User: The target is the protein archease: MKFKFIENLTSDVMFEAYGKDLKELFENSAIALFNVICKISKVKTIKFVEVEIEGENIEDLLINWLQELIALVDIKEMFFSKFEILEISEKKLKAKVYGEKISPEKGETVVKAVTYHNFKLEKNKKGYTTRVVFDI
The starting nanobody, numbered sequentially, is: EVQLVESGGGLVQAGGSLRLSCAASGSISSFSVMGWYRQAPGKQRVVVASITSRGYANYSNSVKGRFTISRDNAKNTVYLQMNSLKPEDTAVYYCWLRELDGKSYWGQGTQVTVSS

Structure prediction before any mutation:
Amino acid sequence: MKFKFIENLTSDVMFEAYGKDLKELFENSAIALFNVICKISKVKTIKFVEVEIEGENIEDLLINWLQELIALVDIKEMFFSKFEILEISEKKLKAKVYGEKISPEKGETVVKAVTYHNFKLEKNKKGYTTRVVFDI
Amino acid sequence: EVQLVESGGGLVQAGGSLRLSCAASGSISSFSVMGWYRQAPGKQRVVVASITSRGYANYSNSVKGRFTISRDNAKNTVYLQMNSLKPEDTAVYYCWLRELDGKSYWGQGTQVTVSS
């Protein structure tokens, strides 16, 4: 299971994402985010943006990763559907993110920001689990 | 390239207030997120508050309801209003900005000390 959305009684969106390692966790978290933002299956991978993200620890890095992707939608006017982590450690990542220019018919929900509310990131015997809340 | 200068730190009694400012040497319109981190003695540097280019603010649970982040693009400045300060808020506070697709910039830090 890559991720699942968690029902809550607020106007926010919450998901849990999973990965056997950090690469998978971060890629699956990005896929979850873009399933909220757009009709991800209809977003072509004809262009890419390179990103390099830093964080003080794994938790901070994940928050910064997702927040950067939200900013890219707004500033680059693109939707993304494929997320390729090239390098990742507990404090830094490099990635290519693939997509295309926004088409209104492919849009779903405007995500304003990733929040720190109810955020968790845990490692267990099966790998990593993270829980993230988006403000919509 | 971009330099960040924090001001407003100092010594304050518990329950008091401080306002931190972070002035950038260049335009902040190209940054995707800006915010404040803090580092207490012997601990990791952790996020306190962030604000997006569209003005959405986000706060760590430990400061939510007590601290307010804001920005003034015309002055290339981000602010942190800190109310109801506690001894646990004692730390070096760092301003932080991140470019879209790119680099993060850090201030040199300003000491905040909250006496009991």
All structures and binding effects here are computed predictions, not measurements.

Is binding impaired by T52L+S53Y?

Expert: No, it's predicted to improve, and this variant becomes the reference. In CDR2, T52 only grazes the target and S53 makes no lasting contact. L52 rests against target Q67 and I70, and Y53 against target I75, so the larger side chains plausibly cover hydrophobic helix surface.

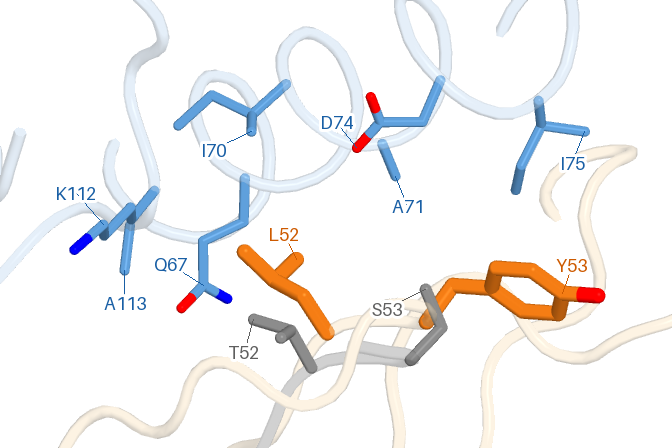
T52L+S53Y near target Q67, I70 and I75, with old side chains gray, new ones orange and target residues blue. These views use one predicted model apiece and draw its polar contacts as dashes; some don't hold up in repeat predictions, and the text doesn't count them.

User: Does the A57D+L100Y variant still hold onto the target as well?

Expert: No, its predicted hold is far weaker. In the reference, A57 brushes target A113 and L100 lies against target I75. The variant cannot be placed reliably, so contacts can't show whether charge or bulk is responsible.

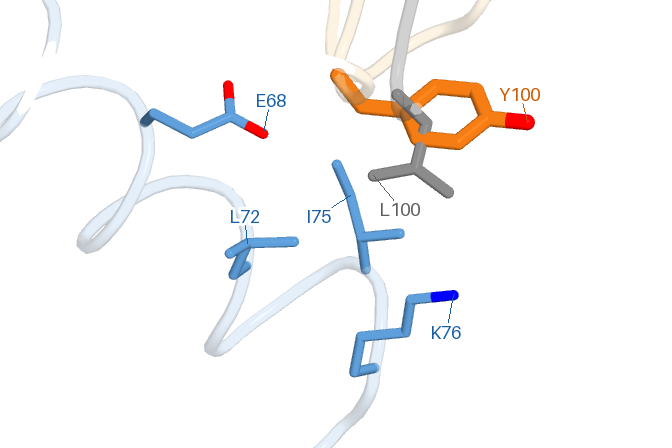
L100Y beside target E68, L72, I75 and K76.

User: Would Y53S+E99A be a gain or a loss?

Expert: A large predicted loss, with no dependable binding geometry. Serine removes the ring that covers target I75, while binder E99 has no stable partner. This reference may rely on that ring, but neither mutation is isolated.

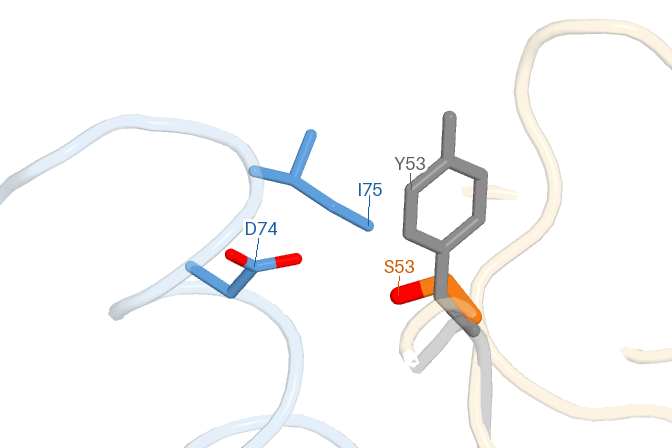
Y53S beside target D74 and I75.

User: How does R54N+Y59F compare with the reference?

Expert: It probably outperforms it by a wide margin, and replaces it. R54's salt bridge to target D74 gives way to an N54 hydrogen bond with the target's K112 backbone. Binder Y53 now bonds to D74 and meets target A71, perhaps using room the arginine vacates. Binder Q44 gains a bond to target N57, while S50 loses one to target Q67. Either ring at 59 only skims target Y116.

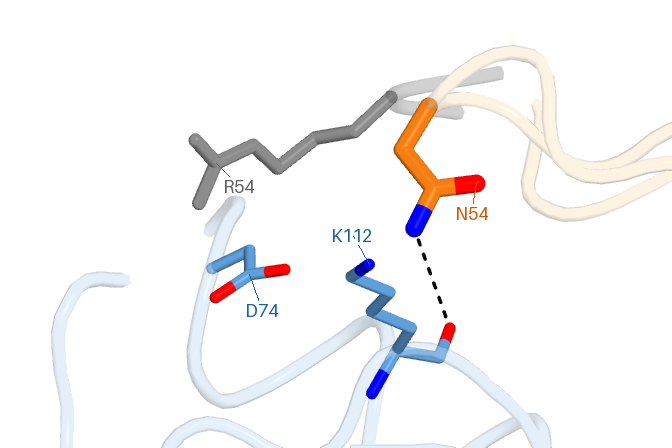
R54N beside target D74 and K112.

User: Does N54S+L100I impair binding?

Expert: Yes, predicted binding drops. S54 loses the bond to the target's K112 backbone, and binder Y53 loses its bond to target D74. L100 spans target A71, L72 and I75, whereas I100 keeps only I75. Serine may be too short, and isoleucine's branching may fit less well.

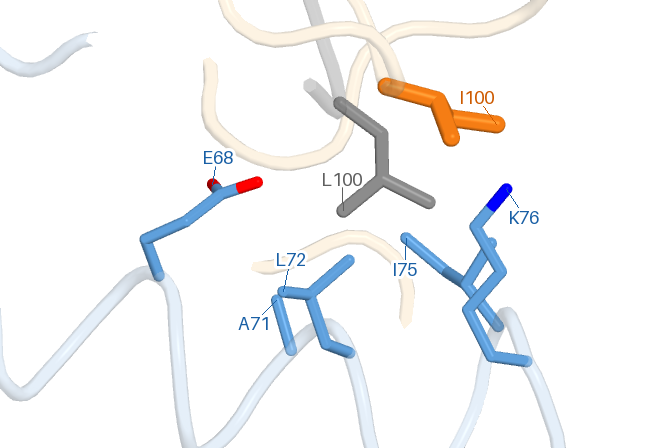
L100I beside target A71, L72 and I75.

User: Does the S30N+S50Y variant hold on as well as before?

Expert: No, it's expected to hold far less well, and has no reliable placement. Binder S30 has no lasting contact, and S50 lightly touches target Y116. A tyrosine could crowd that spot, though this is conjecture.

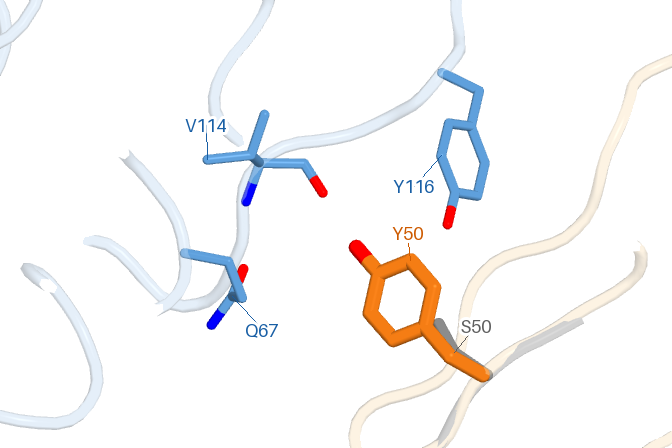
S50Y laid onto the reference pose, near target Q67, V114 and Y116.

User: Is A57L+D101G a gain or a loss?

Expert: A predicted gain, making this the new reference. Binder D101 forms a salt bridge with target K76 but sits near the like-charged target E68. Glycine keeps the backbone bond to E68 and adds one to the target's E52 backbone, while binder W96 and R98 gain contacts with target N64. Less repulsion may help. Position 57 makes no steady contact either way, though its contribution can't be excluded.

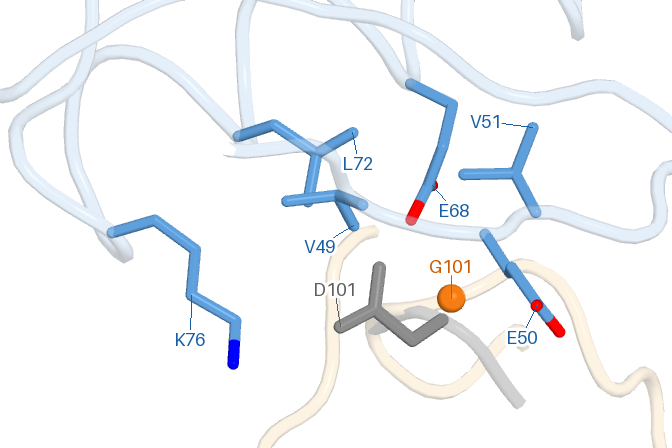
D101G near target V51, E68 and K76.

User: Evaluate Y56Q+L100F against the reference.

Expert: It probably underperforms badly, and the binder shifts position. Y56 lies across target K112, A113 and D135, hydrogen bonding to D135, while Q56 retains only K112. F100 keeps target A71 and I75 but loses L72 and K76. Both patches lose coverage, so either could matter.

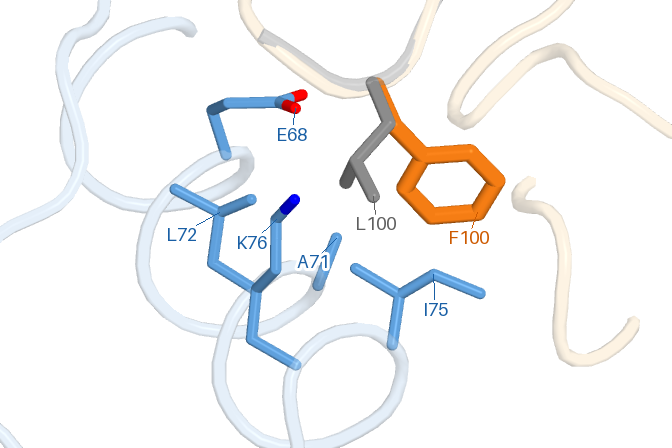
L100F beside target A71, L72, I75 and K76.

User: Is binding impaired by L52F+R98Y?

Expert: Yes, severely in the prediction. F52 touches more than leucine does, adding target I70, A71 and K112. Y98 hydrogen bonds to target E68 and the E52 backbone, but gives up arginine's E68 salt bridge and N64 contacts. Binder S32 also loses its E68 bond. The missing positive charge may outweigh the extra packing.

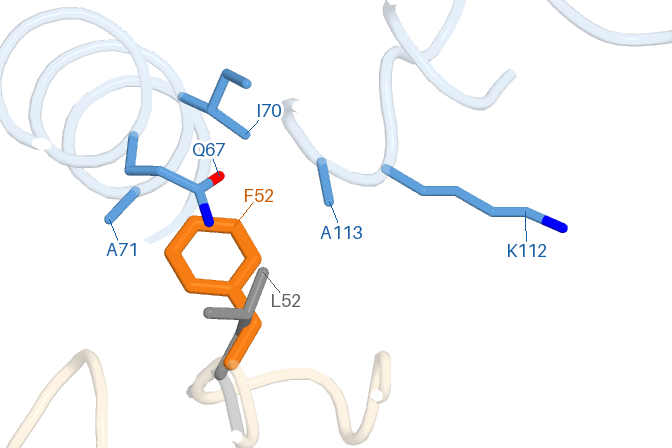
L52F among target Q67, I70, A71, K112 and A113.

User: With Y53S+E99A on the current reference, does the binder hold on as well?

Expert: Yes, about as well by prediction, and the reference stays. S53 gives up tyrosine's packing against target A71, D74 and I75 and its D74 bond, while position 99 only grazes target E68 either way. This pair is very costly on the earlier reference, so contacts acquired since may compensate.

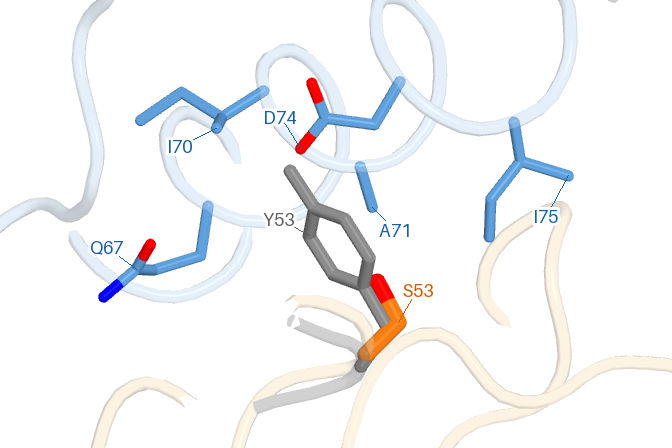
Y53S beside target A71, D74 and I75.

User: Would S32T+R98K be a gain or a loss?

Expert: Neither, as modelled, so it isn't kept. T32 preserves the hydrogen bond to target E68 and adds packing against Q67 and A71. K98 trades target N64 for I53 and the E52 backbone, but retains the E68 salt bridge, suggesting that charge matters more here than exact shape.

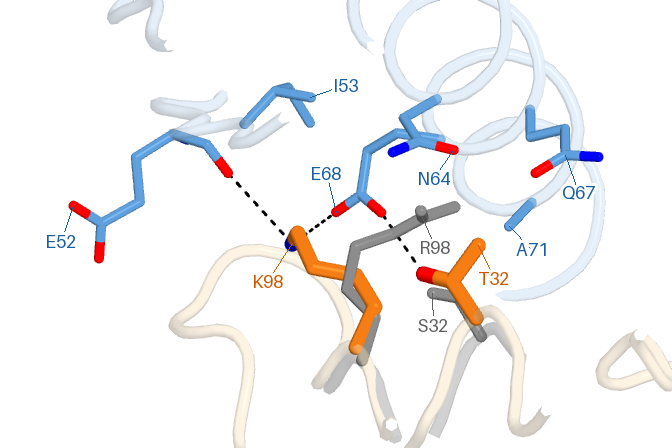
S32T+R98K near target E52, I53, N64 and E68.

User: How does N58V+R98D measure up to the reference?

Expert: It probably falls far short, and no trustworthy pose emerges. Binder N58 rests on target Y116 and makes a bond to the V114 backbone that valine's side chain cannot. Aspartate at 98 would put a negative charge where arginine pairs with target E68. Either could destabilize the complex.

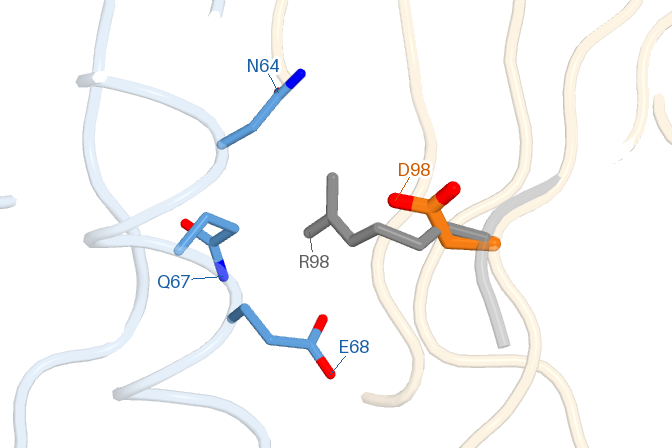
R98D laid onto the reference pose, near target N64, Q67 and E68.

User: Does Y53S+F59Y impair binding?

Expert: No, predicted binding is preserved, and the reference is unchanged. S53 again loses the bond to target D74 and merely brushes A71 and I75. Position 59 stays marginal to target Y116 with or without its hydroxyl. The Y53 ring appears dispensable in this setting.

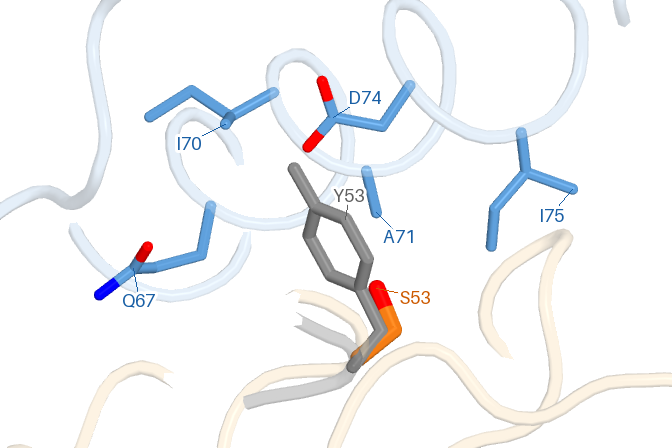
Y53S near target A71, D74 and I75.

User: Does the G102R+S104P variant keep as good a hold?

Expert: No, its computed hold is weaker. R102, like the glycine, only skims target E52 and E68, forming no salt bridge. Binder P104 and K103 gain packing against target E54, but R98 loses its bond to target N64. Removing glycine and adding proline may constrain CDR3 unfavorably.

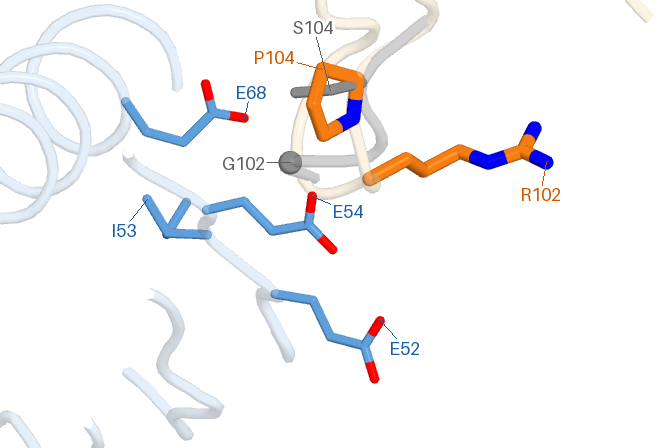
G102R+S104P near target E52, I53, E54 and E68.

User: Would Y53P+N54P be a gain or a loss?

Expert: A large predicted loss. Neither proline keeps a steady contact, so the bonds to target D74 and the K112 backbone vanish. Binder S32, W96 and R98 lose contacts too, suggesting that adjacent prolines distort CDR2 and unsettle the wider interface.

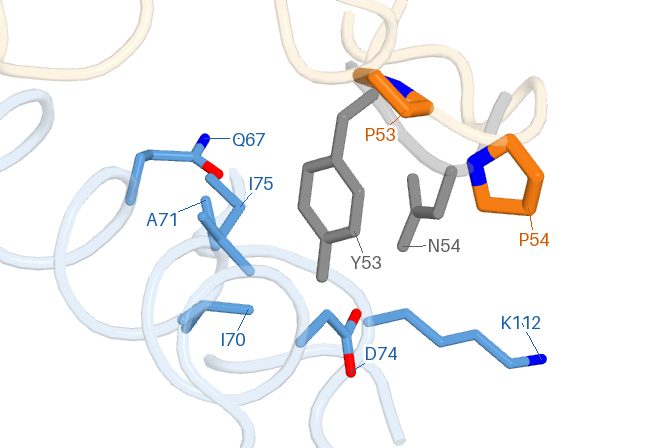
Y53P+N54P near target A71, D74, I75 and K112.

User: Evaluate L52T+Y53S against the reference.

Expert: It probably underperforms. L52 nestles against target Q67 and A113, whereas T52 hardly reaches Q67. S53 sheds the ring's contacts, and binder N54 switches its bond from the target's K112 backbone to D74. Since two other variants of this reference tolerate Y53S, losing leucine is the likelier cause.

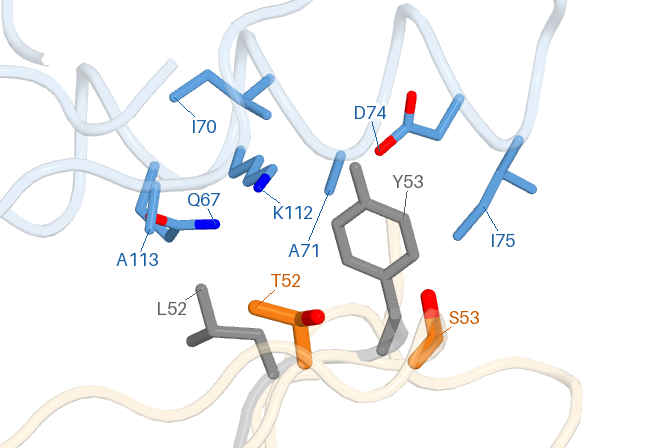
L52T+Y53S near target Q67, D74, I75, K112 and A113.

User: Is binding impaired by S32R+L100R?

Expert: Yes, predicted binding falls sharply. R32 replaces serine's hydrogen bond to target E68 with a salt bridge, but R100 abandons leucine's contacts with target A71, L72, I75 and K76. A largely hydrophobic patch bordered by lysine probably suits arginine poorly.

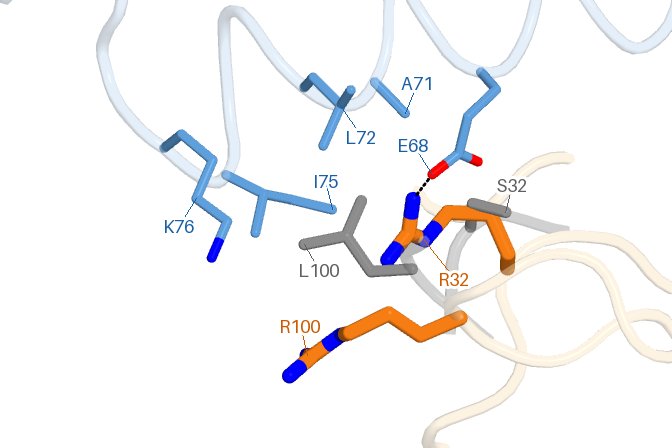
S32R+L100R near target E68, A71, L72, I75 and K76.

User: Which design is best overall?

Expert: The one carrying T52L+S53Y+R54N+A57L+Y59F+D101G, predicted to bind far better than the start: EVQLVESGGGLVQAGGSLRLSCAASGSISSFSVMGWYRQAPGKQRVVVASILYNGYLNFSNSVKGRFTISRDNAKNTVYLQMNSLKPEDTAVYYCWLRELGGKSYWGQGTQVTVSS

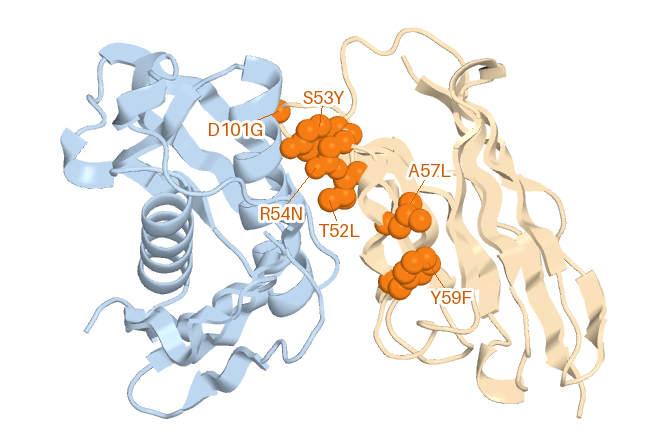
The final complex, with the target pale blue, the binder pale orange and side chains that differ from the start as orange spheres.

User: What does this target want from a binder?

Expert: Because the mutations come in pairs, individual preferences are inferences. Along the target helix, the predictions favor leucine at binder position 52, between target Q67 and A113, and leucine at 100, over target A71, L72 and I75. Around target E68, they favor arginine or lysine at binder 98, serine or threonine at 32, and glycine over aspartate at 101.

On the target's K112 to Y116 stretch, they favor backbone hydrogen bonds from binder N54 and N58, plus the Y56 ring, which also reaches target D135. Binder Y53 adds helix contacts but seems optional in the final design. Framework Y37, Q44 and R45 meet target E56, N57 and D60, though no mutation tests them.

The predictions disfavor variants that remove the binder's positive charge at 98, replace L100 with isoleucine, an aromatic or arginine, put a bulky ring at 50, or introduce proline into the contacting loops.